The binder, a nanobody, covers a surface made largely of helices and loops on its target, a pyridoxamine 5'-phosphate oxidase N-terminal domain-containing protein from Actinomycetes. All structures and binding effects here are computed, not measured in a laboratory.

Target: MTAAPRPRGQRVQDARRRLDEDVDAWVATADRAGTPHLVPLSFLWDGETLLISTAAGNPTARNLRAGGRVRLTIGPTRDVVLIEGSAVVADRITDEVADAFATKTGFDPREQRDYPYFRIRPALIQAWREVNEIAGRDLMVGGEWLT

Starting nanobody: QVQLQESGGGLVQAGGSLTLSCAVSGLTFSKSPFGWFRQAPGKEREFVAAINRSGRVTYYTDSVKGRFTISRDNAKNTVFLQMNSLKPEDTAVYYCAAEDEYSYGRAFYEDAYDYWGQGTQVTVSS

Co-folded model of the target and the binder:
């Protein structure tokens, strides 16, 4: 028996809760040839962007420097939050932001060798649980939350 | 070669306070994060507190939040655990632990820590 579809406002609240509380996301990138790469990474949500970090030599870091396009998912596959966006290298992270990242994730990239930060700005956010939630799954389009 | 030596344990009445110290040698202290773990008789060793390289980020297990404070003194190469409002369930051997300078572990997991002290006993009487 499938629960009734959540209205958009509830889905926005649920998605924001995952962004605040979940520590890890699956992060998808691709090289210039289109070869996909998918790994879990820890992240910090600041209300507008997601901050991630990984070793500079890893394919994720190389792909994001080359193209900057990214897709992420948070949560279980039957409670989907899907994010599409673009990433840039975050060259100037304040100690306040870096401390917040470490506090949330238990991982401090400053204590590692050559772990740049990347800032991801969402353009599209979708959320659904069962097939009856495919309609109305858009929560953010064009970088703006839908009301 | 890396040595962590805990001190400051002992017997204390419930509601009392103790300060544990961990003297560290054989590594670059200012570049290492540290943690405290404890093991009660017959139980698994559990995370208590951790502190990052700069000292600005600290972590605590829920049962000690507001009662325990981890700190570090880079001039003395020493990590501290201030334990206030002690309870009988805090009775355990307390271990100091250090991550290597380039370790990749998370602060609250034992496998993040490369070096361990021998422990100091804390006994809280009711």
């Amino acid at each position: 028996m499938t629960a009734a579809p959540r209205p958009r406002g509830q889905r926005v609240q649920d998605a924001r809760r995952r962004l605040d509380e979940d520590v890890d996301a699956w992060v998808a990138t691709a090289d210039r040839a289109g070869t996909p790469h998918l790994v879990p990474l820890s992240f910090l949500w600041d209300g507008e962007t997601l901050l991630i970090s990984t070793a500079a030599g890893n394919p994720t870091a190389r792909n994001l420097r080359a193209g900057g396009r990214v897709r992420l998912t948070i949560g279980p596959t039957r409670d989907v939050v899907l994010i599409e966006g673009s990433a840039v290298v975050a060259d100037r992270i304040t100690d306040e932001v870096a401390d917040a990242f470490a506090t949330k994730t238990g991982f401090d990239p400053r204590e590692q060798r050559d772990y740049p930060y990347f800032r991801i700005r969402p353009a599209l956010i979708q959320a659904w649980r069962e097939v009856n939630e495919i309609a109305g799954r858009d929560l953010m389009v064009g970088g703006e939350w839908l009301t | 070669q890396v040595q962590l030596q805990e001190s400051g344990g002992g017997l204390v009445q419930a509601g009392g306070s103790l300060t544990l110290s961990c003297a560290v040698s054989g590594l670059t202290f200012s570049k290492s994060p540290f943690g405290w773990f404890r093991q009660a008789p017959g139980k698994e060793r559990e995370f208590v507190a951790a502190i990052n390289r700069s000292g600005r980020v600290t972590y605590y297990t829920d049962s000690v939040k507001g009662r325990f404070t981890i700190s570090r003194d880079n001039a003395k190469n020493t990590v501290f655990l201030q334990m206030n409002s002690l309870k009988p369930e805090d009775t355990a051997v307390y271990y100091c632990a250090a991550e290597d300078e380039y370790s990749y572990g998370r602060a609250f997991y034992e496998d993040a820590y490369d070096y361990w002290g021998q422990g100091t006993q804390v006994t809280v009487s009711s």

Numbering is sequential along each chain, not by an antibody scheme. Each mutant is compared with the parent sequence, the best design so far.

How does threonine in place of the binder's Arg56, in CDR2, affect affinity?

Prediction: Affinity decreases. Neither this mutant nor the starting design has a reliable modelled position on the target, so contacts offer no explanation.

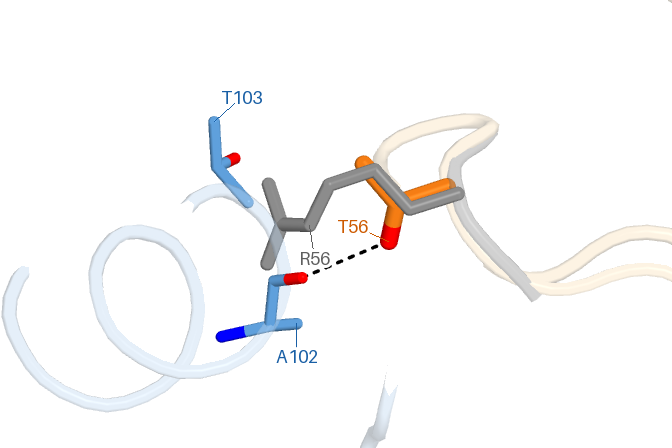
Threonine in place of Arg56 near target Ala102 and Thr103, with the old side chain gray, the new orange and target residues blue. Only one of the repeated predictions is pictured each time, with dashes for its possible hydrogen bonds; the description keeps to bonds found in a majority of the models.

Only mutants that improve binding are affordable. Does glutamate in place of the binder's Gly105, in CDR3, qualify?

Prediction: It doesn't; binding goes down. Glutamate adds bulk and negative charge, but with the placement still uncertain, the cause is unclear.

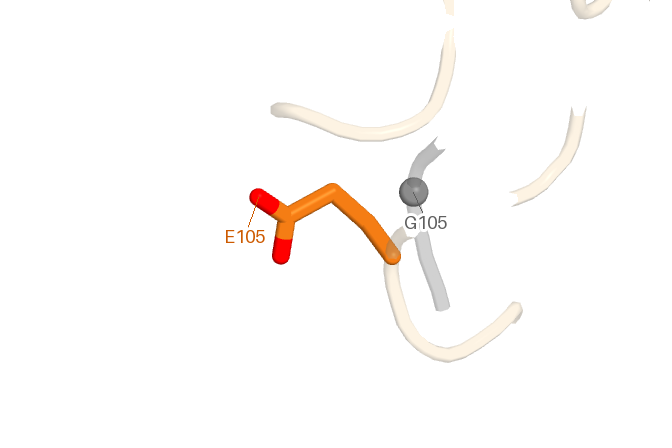
Glutamate in place of Gly105, with no target residue close enough to draw.

Does asparagine in place of the binder's Arg106, in CDR3, tend to improve or spoil binding?

Prediction: It tends to spoil it. A long, positive side chain becomes short and neutral, again without dependable contacts to interpret.

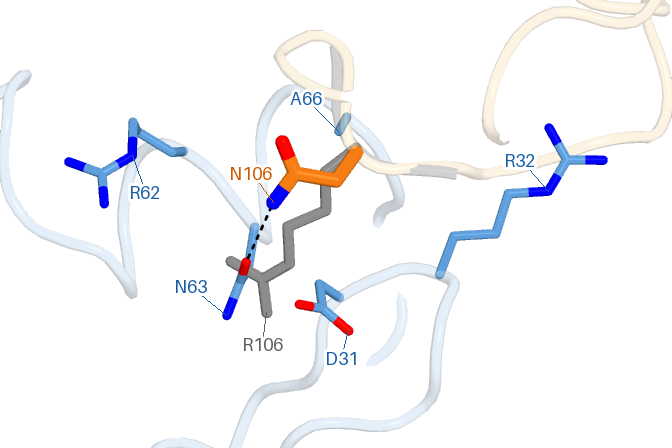
Asparagine in place of Arg106, with target Asp31, Arg32, Arg62, Asn63 and Ala66.

What does arginine in place of the binder's Ser103, in CDR3, do to affinity?

Prediction: Raises it. A credible complex emerges, with a salt bridge from Arg103 to target Glu111 and backbone hydrogen bonds to Glu111 and Gln112. The charge pairing plausibly anchors the loop. This mutant becomes the parent sequence.

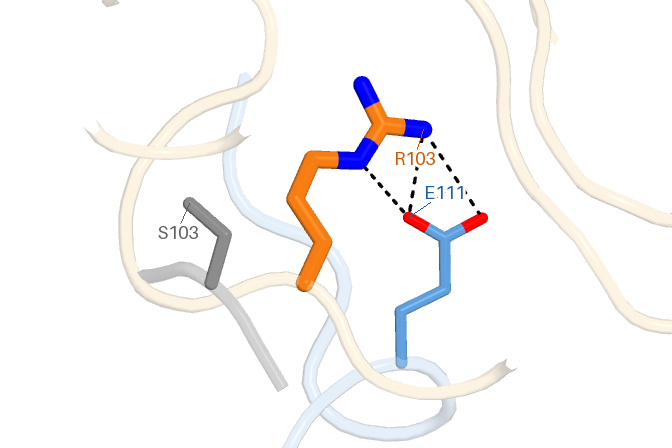
Arginine in place of Ser103, with target Glu111.

Is arginine in place of the binder's Glu99, in CDR3, favourable or unfavourable for binding?

Prediction: Strongly favourable. Glu99 has no lasting contact, whereas Arg99 forms a salt bridge with target Glu111, probably turning repulsion into attraction. The binder's Arg103 and Tyr102 let go of Glu111, while its Asn52 hydrogen-bonds to target Asp108, its Val57 meets Thr103 and its Tyr104 meets Phe107. The substitution is carried forward.

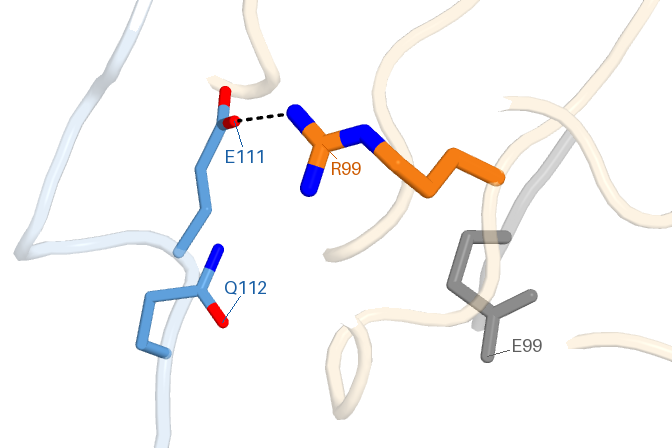
Arginine in place of Glu99, with target Glu111 and Gln112.

Are tryptophan in place of Tyr102 and serine in place of Arg103, together in the binder's CDR3, deleterious to binding?

Prediction: No; the pair is advantageous. Tyrosine rests against target Arg113, while the larger tryptophan spans Glu111, Gln112 and Arg113. Serine keeps arginine's backbone hydrogen bond to target Gln112. Broader packing may explain the gain, though neither substitution is isolated. Both enter the parent sequence.

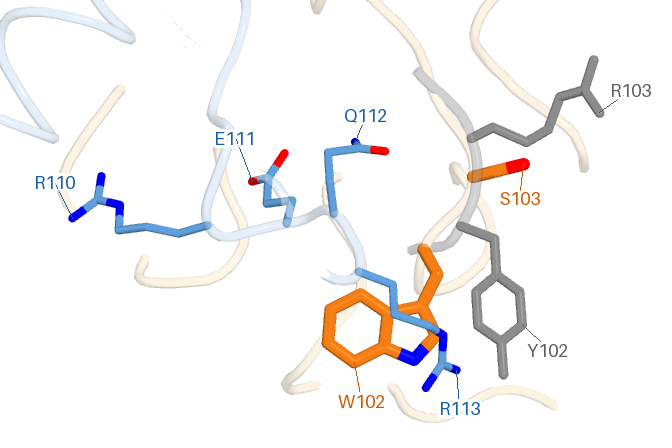
Tryptophan in place of Tyr102 and serine in place of Arg103, with target Arg110 through Arg113.

What effect does aspartate in place of the binder's Arg106 have on affinity?

Prediction: Affinity decreases sharply. Arginine hydrogen-bonds to target Ser42 and the Thr105 backbone and lies against Gly106; with aspartate, no reliable complex forms. Like asparagine earlier, aspartate probably lacks the necessary reach and positive charge.

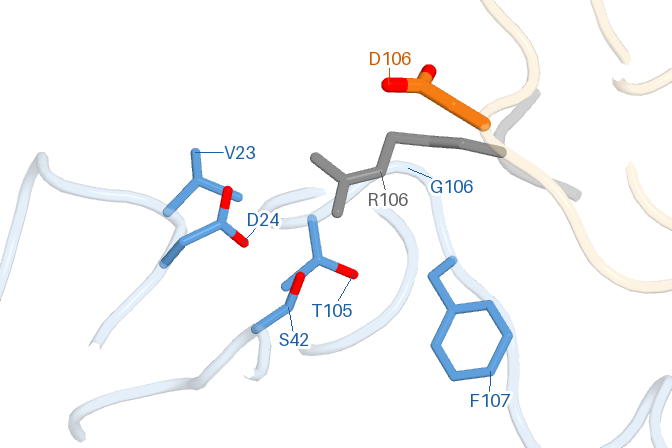
Aspartate in place of Arg106, with target Asp24, Ser42, Thr105 and Gly106.

On a budget reserved for improved binders, does glutamine in place of the binder's Arg53, in CDR2, qualify?

Prediction: It doesn't; binding is essentially flat. Both residues hydrogen-bond to the target's Arg110 backbone, bond to Glu111 through their own backbone and lean against it. The charge seems dispensable, but the parent sequence keeps arginine.

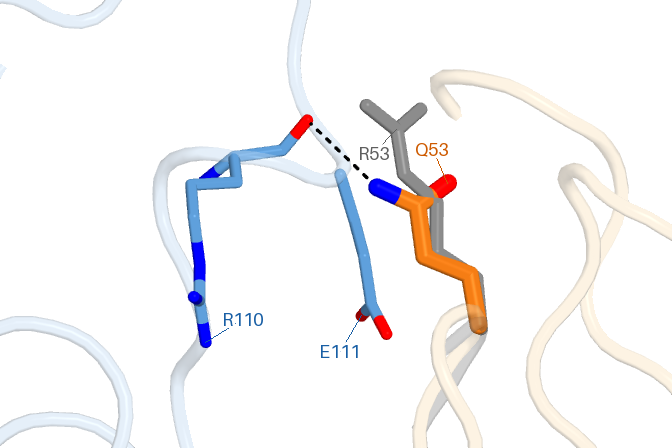
Glutamine in place of Arg53, with target Arg110 and Glu111.

Would phenylalanine in place of the binder's Tyr59, in CDR2, tend to improve or spoil binding?

Prediction: It tends to spoil it. The ring still covers target Ala102, Thr103 and Gly106, but without the hydroxyl, the hydrogen bond to the Ala102 backbone disappears. That bond may matter when an aromatic ring occupies this spot.

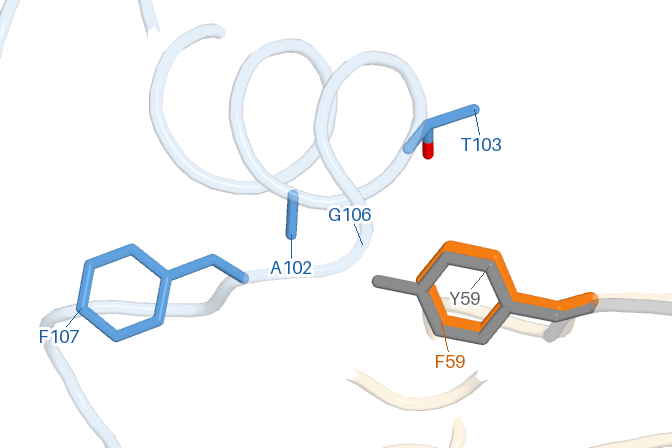
Phenylalanine in place of Tyr59, with target Ala102, Thr103, Gly106 and Phe107.

What does leucine in place of the binder's Tyr59 do to affinity?

Prediction: Nothing meaningful; affinity holds steady. Leucine also loses the hydrogen bond and touches only target Thr103, so the bond appears not to be essential. The contacts don't explain why leucine fares better than phenylalanine. Tyrosine stays.

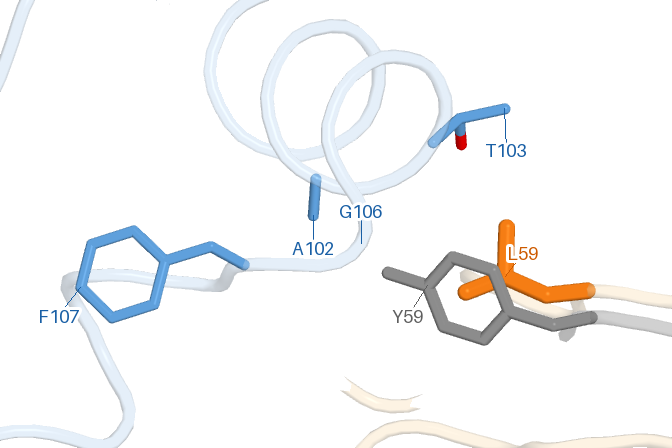
Leucine in place of Tyr59, with target Ala102, Thr103, Gly106 and Phe107.

Is asparagine in place of the binder's Ser103 favourable or unfavourable for binding?

Prediction: Strongly unfavourable. Serine's backbone hydrogen-bonds to target Gln112, whereas the mutant has no dependable placement. Size alone is an unlikely cause, since arginine makes the same bond, and the contacts leave the loss unexplained.

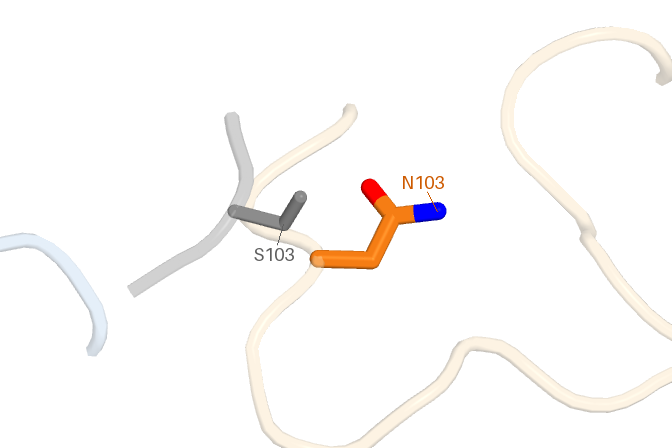
Asparagine in place of Ser103, with no target residue close enough to draw.

Are asparagine in place of the binder's Arg56 and histidine in place of its Trp102 jointly deleterious to binding?

Prediction: Yes, severely. Arg56 forms salt bridges with the target's helical Asp95 and Asp99, despite the like charge of target Arg110 nearby, and Trp102 covers target Glu111 through Arg113. The mutant yields no trustworthy complex. Lost charge, a smaller ring or both could be responsible.

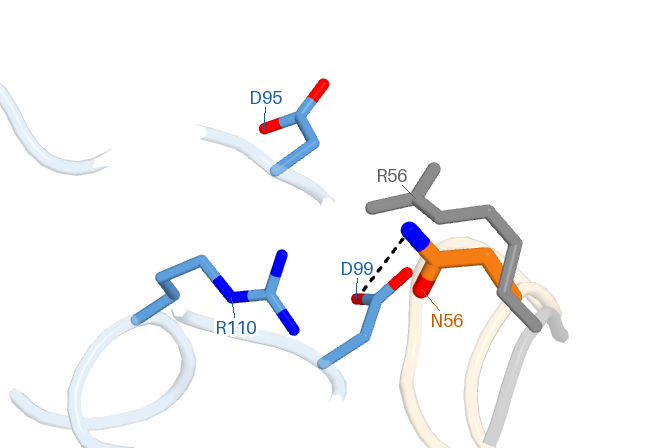
Asparagine in place of Arg56, with target Asp95, Asp99 and Arg110.

How does isoleucine in place of the binder's Ala107, in CDR3, affect affinity?

Prediction: Affinity decreases sharply. The hydrogen bond between this backbone and that of target Gly106 survives, but the binder's Ser103 loses its bond to target Gln112, and its Arg106 the bond to target Thr105. The branched side chain may distort the loop.

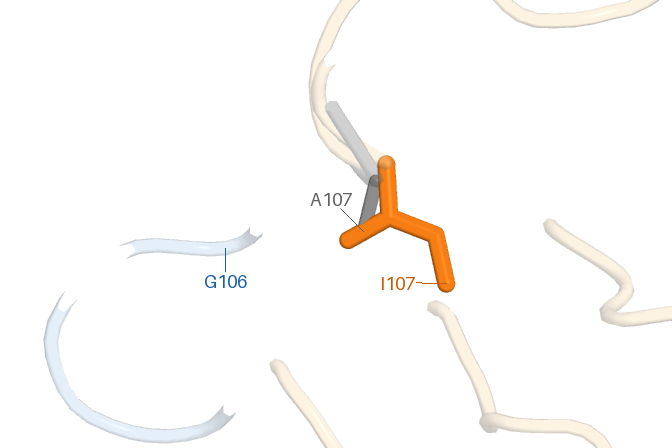
Isoleucine in place of Ala107, with target Gly106.

If only improved binders merit the expense, does glycine in place of the binder's Tyr59 qualify?

Prediction: It doesn't; binding falls steeply. Tyrosine's contacts with target Ala102, Thr103 and Gly106 give way to an uncertain placement. Given leucine's result, this position probably needs some hydrophobic bulk.

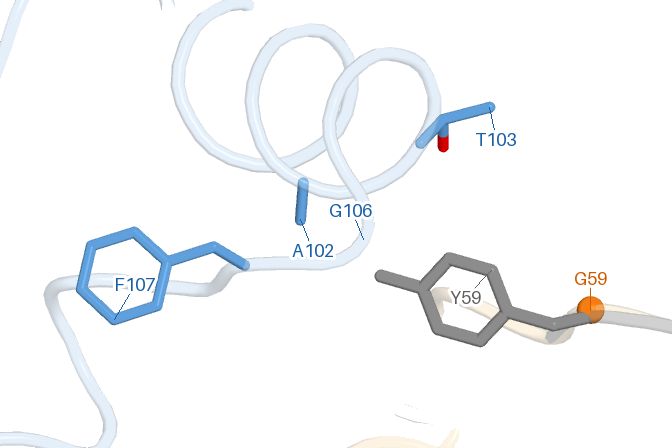
Glycine in place of Tyr59, with target Ala102, Thr103, Gly106 and Phe107.

Does aspartate in place of the binder's Ala107 tend to improve or spoil binding?

Prediction: It spoils it badly. The backbone bond to target Gly106 persists, but the carboxylate sits near the negative target Glu111, and the binder's Ser103 again releases target Gln112. Since uncharged isoleucine also fares poorly, crowding may matter alongside repulsion.

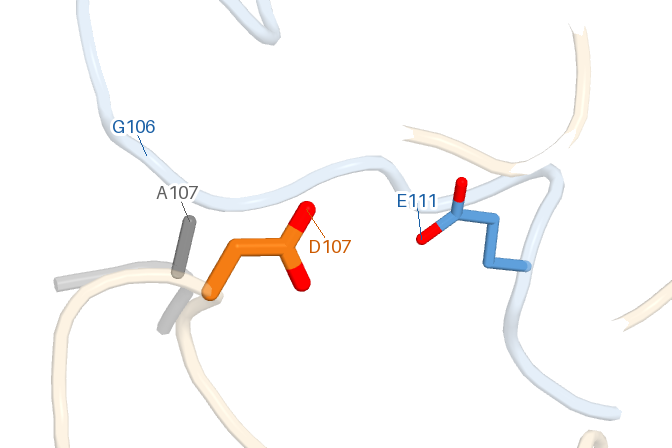
Aspartate in place of Ala107, with target Gly106 and Glu111.

The best design carries arginine in place of Glu99 and tryptophan in place of Tyr102, with Ser103 restored. It has a confidently modelled interface and far better predicted binding than the start.

Final nanobody: QVQLQESGGGLVQAGGSLTLSCAVSGLTFSKSPFGWFRQAPGKEREFVAAINRSGRVTYYTDSVKGRFTISRDNAKNTVFLQMNSLKPEDTAVYYCAARDEWSYGRAFYEDAYDYWGQGTQVTVSS

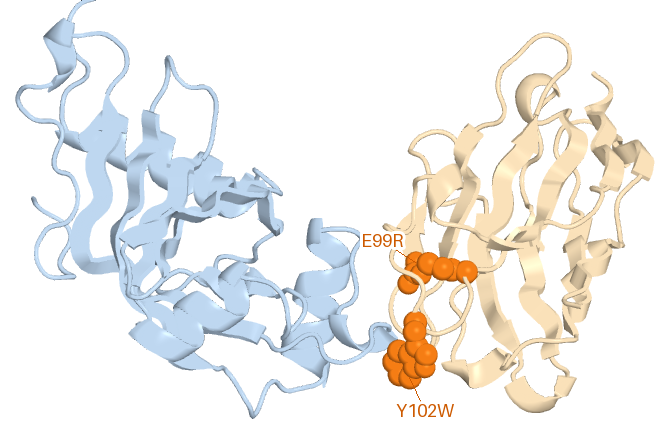
The final complex, target pale blue and binder pale orange, with side chains that differ from the start as orange spheres.

For this target, the predictions favor positive charge facing its acidic residues: binder Arg99 at Glu111, and binder Arg56 at Asp95 and Asp99. They favor the binder's Arg106 reaching target Ser42 and Thr105, a broad ring at binder position 102 over target Glu111 through Arg113, and tyrosine or leucine at binder position 59 against target Thr103. In CDR3, serine suits position 103 and the small alanine suits 107, while position 53 in CDR2 accepts arginine or glutamine. The changes to avoid in the binder are acidic residues near target Glu111, shorter replacements for Arg56 or Arg106, glycine or phenylalanine at 59, asparagine at 103 and added bulk at 107.